Interviewer: A tryptophan lies among the strands of this site, near a phenylalanine and loops rich in proline and glycine. The target is a VOC family protein from Sphingorhabdus sp.: MSDLGFTHIALVCSNADKTIEFYRRFADMTVIHDRRDPNGRVFWLSDLNRAFAIVFIERTNGEAPLGPLGHLGVCLKSKDEVDNRITAARELGYIVSDPEESGPPVGYWAFVADPDGHTLELSYGQEVQLHVEKAL

The starting design is a 73-residue minibinder: SEAQRKRTEGAIKANMARVMLMRLERAPGASPELIRSLRARVERLLSLPKDERYALAGAQSQPFEDAYYDFYR

Folding the sequences together gives this model.
């Protein structure tokens, strides 16, 4: 192993404040870097669990939305947390899917679209850590 | 198991189609024909038991997915 690892993904958003609030509420993310230039704002979001960030570039016209086939994913602590966040997202008018139980290694999951339509999967029990440990 | 993988693929494709439909229904300028076609696909998928949705999930979904992503390009 010779590099320092996977540190970010970059996406485009059309309204930084809406995007910051979405990822704060539904992915427990915090702004860790924020700058403004004439073409728009650039900010970085992280859940602070590891050195990884979503870099958002704000542009008036946005970009084609990520997904839903390709998507971001976060692992939550329980099925109840998946349900609670999907219910809250639906009540706030975000586009969601119903939670689905798929069993190992996929787990319990649902989709929510962020303000620009980028798909975020909320999951419980996806066996990412287990499969990483097996590959060591 | 193969049965579990097929059920999971069917669920993924059904949830994708539902998300795509809901987004197109909110999008100004989206083709009414594309919306009608995707709504029909969502209805067909949801009319099947979850274990049988795989049969409609494979290559039959690709033209709708391609058209959806072309709209947002």

How do they meet?

Designer: Every structure and binding outcome here is computed, not measured. The binder's first helix runs across the target's W109, F111, I95 and P68, while its third helix meets the loop around P68. Each step is compared with the incumbent, the best design so far.

Interviewer: Is the binder swap E65→P a predicted gain, loss or neutral?

Designer: A predicted loss. E65, in the third helix, only grazes the target's L69, and the variant has no reliable pose. Proline lacks the backbone hydrogen a helix needs, so it may disturb the fold.

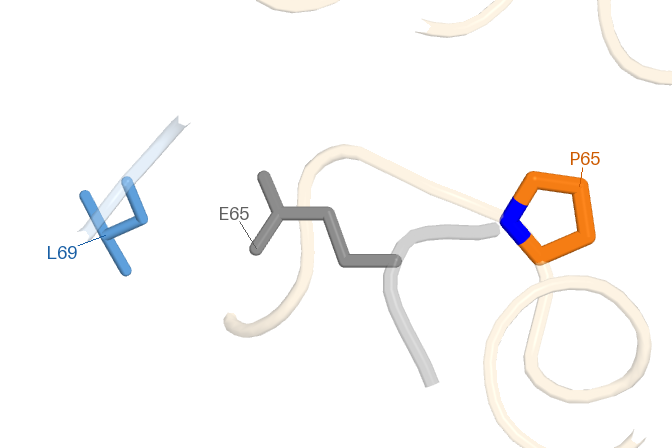
E65→P overlaid on the earlier pose near target L69, with the old side chain gray, the new orange and target residues blue. In every panel, a dashed line is a polar contact in that particular model; the discussion ignores those that don't recur across predictions.

Interviewer: Is R26→I likely to make the binder stickier?

Designer: No, likely less sticky. R26, on the first helix, rests against the target's I95 and hydrogen-bonds to its G93 backbone. Isoleucine cannot make that side-chain bond, which may be why the model finds no convincing placement.

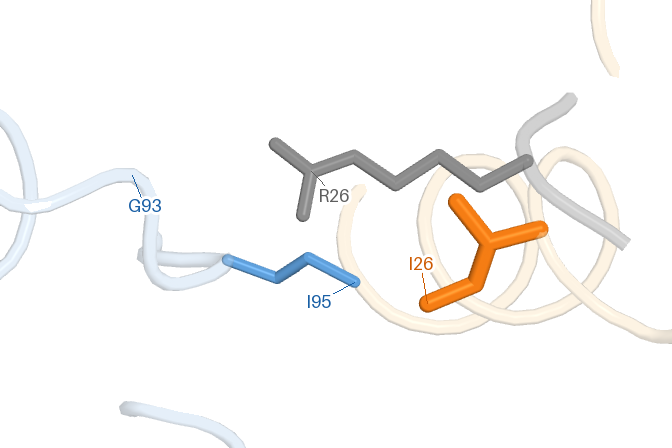
R26→I beside target G93 and I95.

Interviewer: Does the model bind better with R23→Y?

Designer: No, predicted binding is worse. R23, one turn earlier, touches the target's P65, I95 and G117 and bonds to the G117 backbone. The variant's pose is uncertain, but a large, rigid tyrosine may fit poorly between those loops.

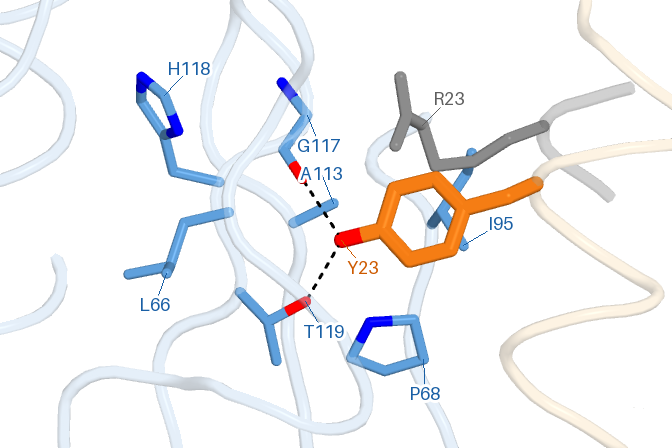
R23→Y near target P68, I95, G117 and T119.

Interviewer: What is the expected effect of M22→L?

Designer: Essentially none. Both hydrophobic side chains lean on the target's I95 from the first helix. The binder's R23 loses its bond to G117 without an evident cost, and the incumbent stays.

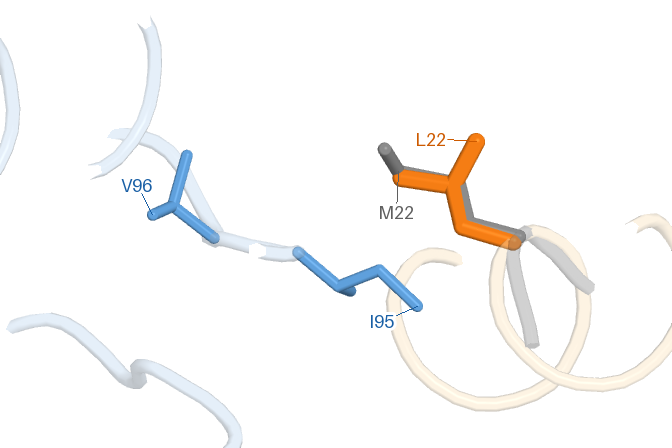
M22→L beside target I95 and V96.

Interviewer: How would you label R26→Y/Y69→I?

Designer: A predicted loss, with no trustworthy pose. The pair replaces the arginine that bonds to the target's G93 and a third-helix tyrosine that bonds to its G67 and L69 backbone. Either swap could be responsible.

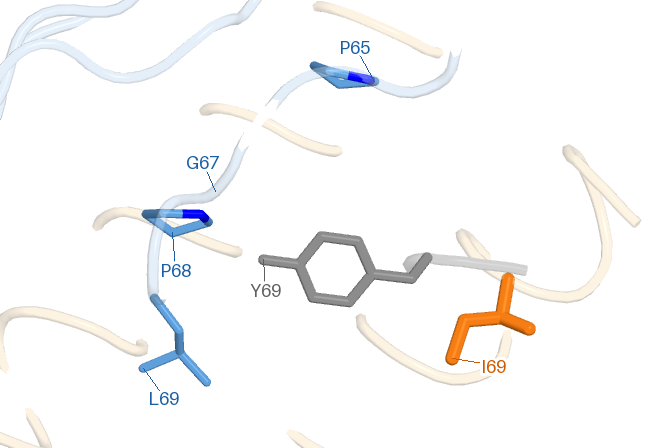
Y69→I beside target P65, G67, P68 and L69.

Interviewer: Is Q4→Y likely to add stickiness?

Designer: No, likely unchanged. Near the start of the first helix, Q4 bonds to the target backbone at S102 and P104. Tyrosine bonds at G103, P104 and V106 and lies against P104, P105 and V106. But the binder's T8 loses touch with S102 and V106, perhaps cancelling any benefit.

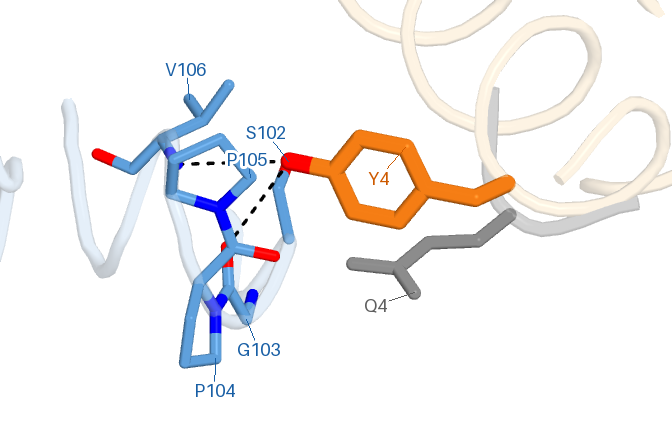
Q4→Y along the target loop from S102 to V106.

Interviewer: Is binding predicted to improve with Y68→R/Y72→P?

Designer: No, to worsen. These third-helix tyrosines cover the target's P68 and P65 respectively, and aromatic rings suit proline's surface. The variant cannot be placed with confidence. Losing either ring, or putting proline in the helix, could explain it.

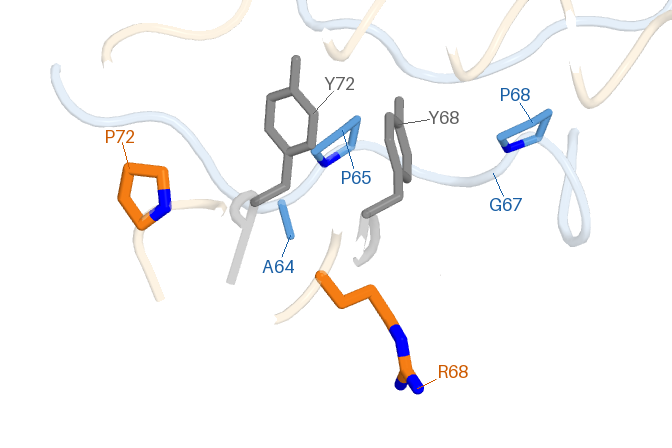
Y68→R/Y72→P overlaid on the earlier pose near target A64, P65, G67 and P68.

Interviewer: What should I expect from Y69→V alone?

Designer: It is expected to diminish binding, again leaving the pose unresolved. Valine can neither match the ring's reach to the target's G67 nor offer a hydroxyl to the loop backbone. Like isoleucine, it is also branched near the backbone, which helices tend to dislike.

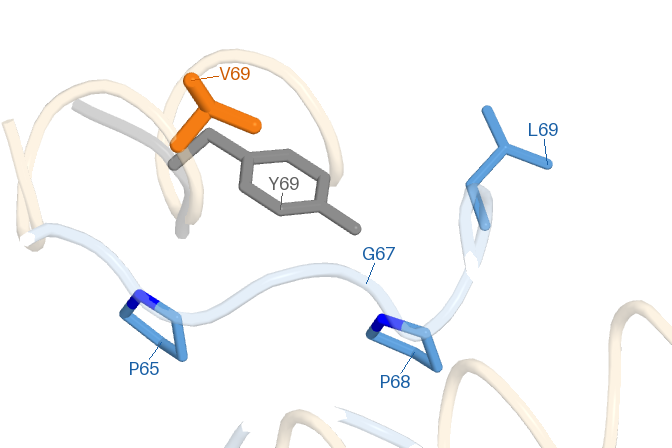
Y69→V beside target G67, P68 and L69.

Interviewer: Gain, loss or neutral for Q4→K/I12→M?

Designer: Neutral, by prediction. Lysine gives up glutamine's backbone bonds and simply touches the target's G103. Further along the first helix, methionine keeps isoleucine's contact with W109 and adds F111, while the binder's K50 settles against the target's E100. The swaps may offset each other, or both may matter little.

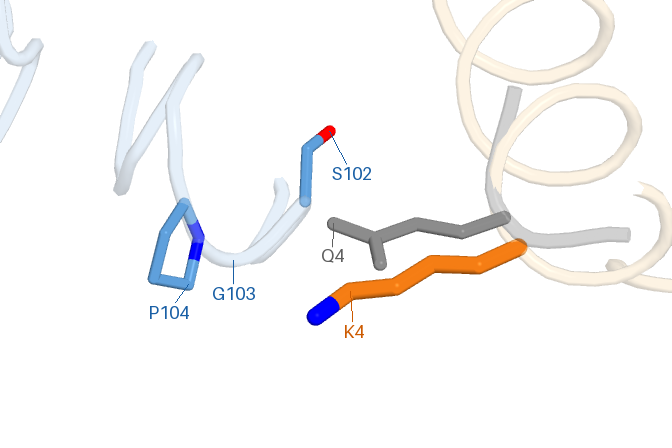
Q4→K beside target S102, G103 and P104.

Interviewer: Is Q4→N likely to be stickier?

Designer: No, likely unchanged, though this is doubtful because the pose is unreliable. Asparagine is a shorter version of glutamine, and I cannot say whether it still reaches the target's loop. So far, position 4 looks tolerant.

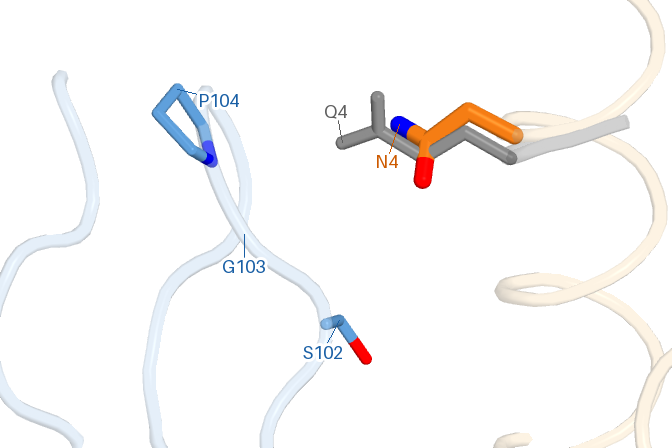
Q4→N beside target S102, G103 and P104.

Interviewer: Does the modelled binder do better with N15→R?

Designer: No, worse. N15 sits midway along the first helix, against the target's S97, W109 and F111. No dependable pose emerges for arginine, whose charge may be costly to bury beside those aromatic rings.

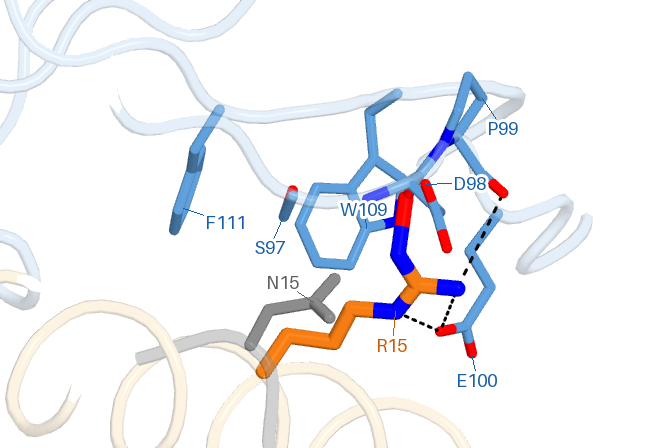
N15→R near target S97, D98, W109 and F111.

Interviewer: And the expected effect of N15→Y?

Designer: It is expected to enhance binding greatly, and becomes the incumbent. The pose shifts. Tyrosine keeps the target's S97 and F111, leaves W109, and adds I95, V96, A113 and T119, with hydrogen bonds to T119 and the A113 backbone. This patch seems to suit a ring with a polar tip.

Elsewhere, the binder's T8 moves from S102 and V106 to W109, and its A11 leaves E100. Its R18 now meets I95, and its V19 meets G117.

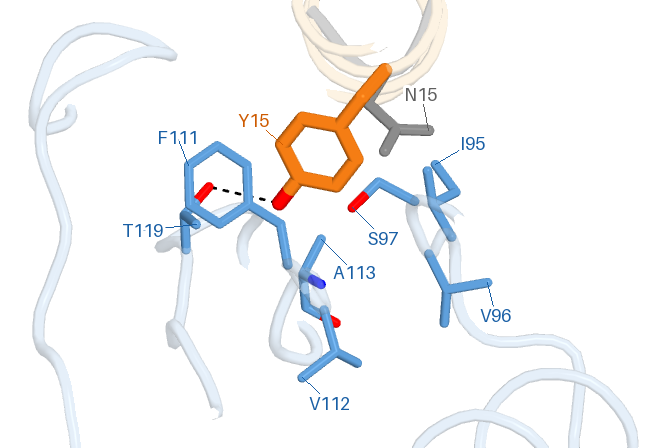
N15→Y, with the old binder overlaid on the new pose, among target I95, S97, F111, A113 and T119.

Interviewer: With Y15 in place, how would you label T8→R?

Designer: Neutral in the predictions. Arginine keeps threonine's contact with the target's W109 and extends to V106. The binder's Q4 and R7 pick up S102 and E100 respectively, but its Y68 slips off P68. The trade seems even, so T8 stays.

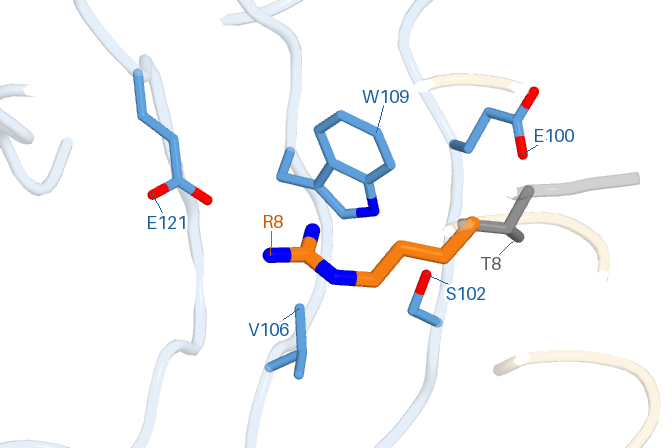
T8→R near target S102, V106 and W109.

Interviewer: Would Y15→F be stickier?

Designer: No, likely less sticky. Phenylalanine touches the same target residues, plus V112, but cannot bond to T119 or A113. The binder's K50, Y68 and Y72 also lose contacts. Since the swap removes only a hydroxyl, I infer that this group helps seat the binder.

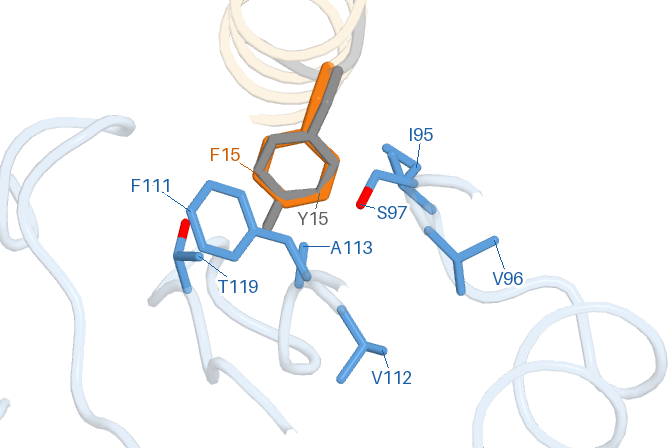
Y15→F among target I95, F111, V112, A113 and T119.

Interviewer: Is predicted binding better with V19→S?

Designer: No, worse. One turn beyond Y15, valine rests on the target's G117, whereas serine merely brushes P68, I95, A113 and G117. The binder's T8 gains a bond to S102, but its Y15 loses the A113 bond and its R23 loses those to L66 and G117. A small polar group probably fills this nonpolar space poorly.

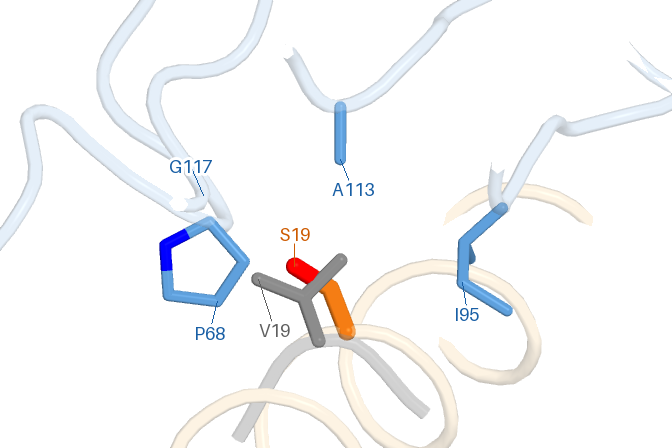
V19→S near target P68, I95, A113 and G117.

Interviewer: What effect is expected from R18→M?

Designer: Enhanced binding is expected, so M18 joins Y15 in the incumbent. Methionine keeps arginine's contact with the target's I95 and forgoes its bond to the V96 backbone. An uncharged chain plausibly suits that hydrophobic neighbor better.

Along the same helix, T8 bonds to the target's S102, A11 reaches W109 and I12 reaches F111, although the binder's V19 and Y72 lose G117 and P65.

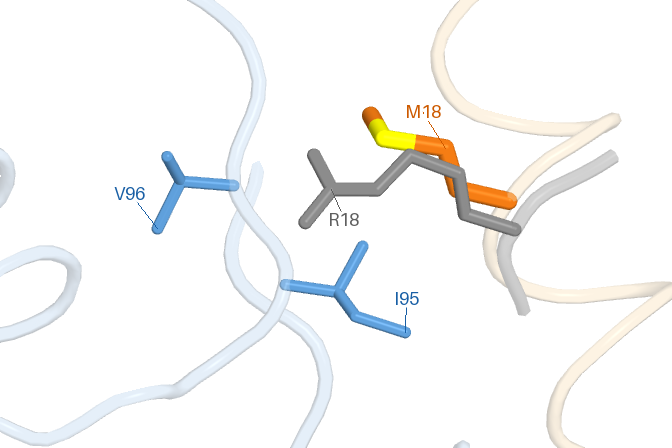
R18→M beside target I95 and V96.

Interviewer: Gain, loss or neutral for Q4→R/R23→H?

Designer: A predicted gain, and both swaps are kept. R4 lies against the target's S102 and G103, which glutamine was by now only skimming. H23 keeps P65 and the G117 backbone bond, drops the L66 bond, and adds packing with G67, P68 and G117. The binder's V19 also regains P68, and its R53 forms a salt bridge with the target's D98.

Histidine's compact ring may fit where tyrosine's did not, but the pose has changed since then, and neither swap is tested alone.

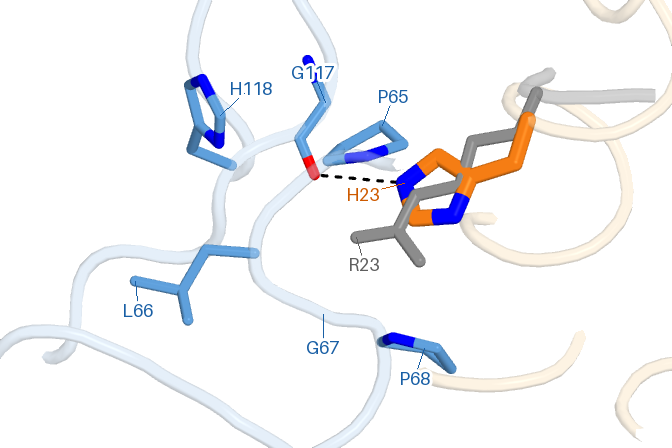
R23→H among target P65, L66, G67, P68 and G117.

Interviewer: Which design is best overall?

Designer: The one carrying Q4→R/N15→Y/R18→M/R23→H. Its modelled interface is confident, and its predicted binding is far better than the start's.

Its sequence is: SEARRKRTEGAIKAYMAMVMLMHLERAPGASPELIRSLRARVERLLSLPKDERYALAGAQSQPFEDAYYDFYR

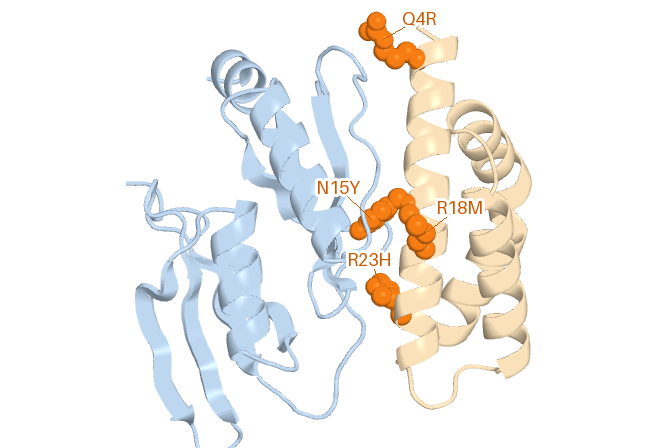
The final complex, with the target pale blue, the binder pale orange and the side chains that differ from the start as orange spheres.

Interviewer: So what does this target want from a binder?

Designer: The predictions favor a helix with tyrosine at binder position 15, its ring against the target's I95 and F111 and its hydroxyl reaching T119. Around it they favor nonpolar side chains: I12 on W109 and F111, M18 and M22 on I95, and M16, V19 and M20 on P68.

At the edges, the best design uses hydrogen bonds and charge. Its H23 and R26 bond to the target backbone at G117 and P115, its R7 pairs with E100, and its K50 and R53 pair with D98. Position 4 tolerates varied side chains, and position 22 accepts leucine.

The predictions also favor keeping the third-helix tyrosines, although Y69 is tested only in the starting pose and is not among the final contacts. They weigh against arginine or phenylalanine at 15, serine at 19, tyrosine at 23, isoleucine at 26, valine at 69 and proline in the third helix.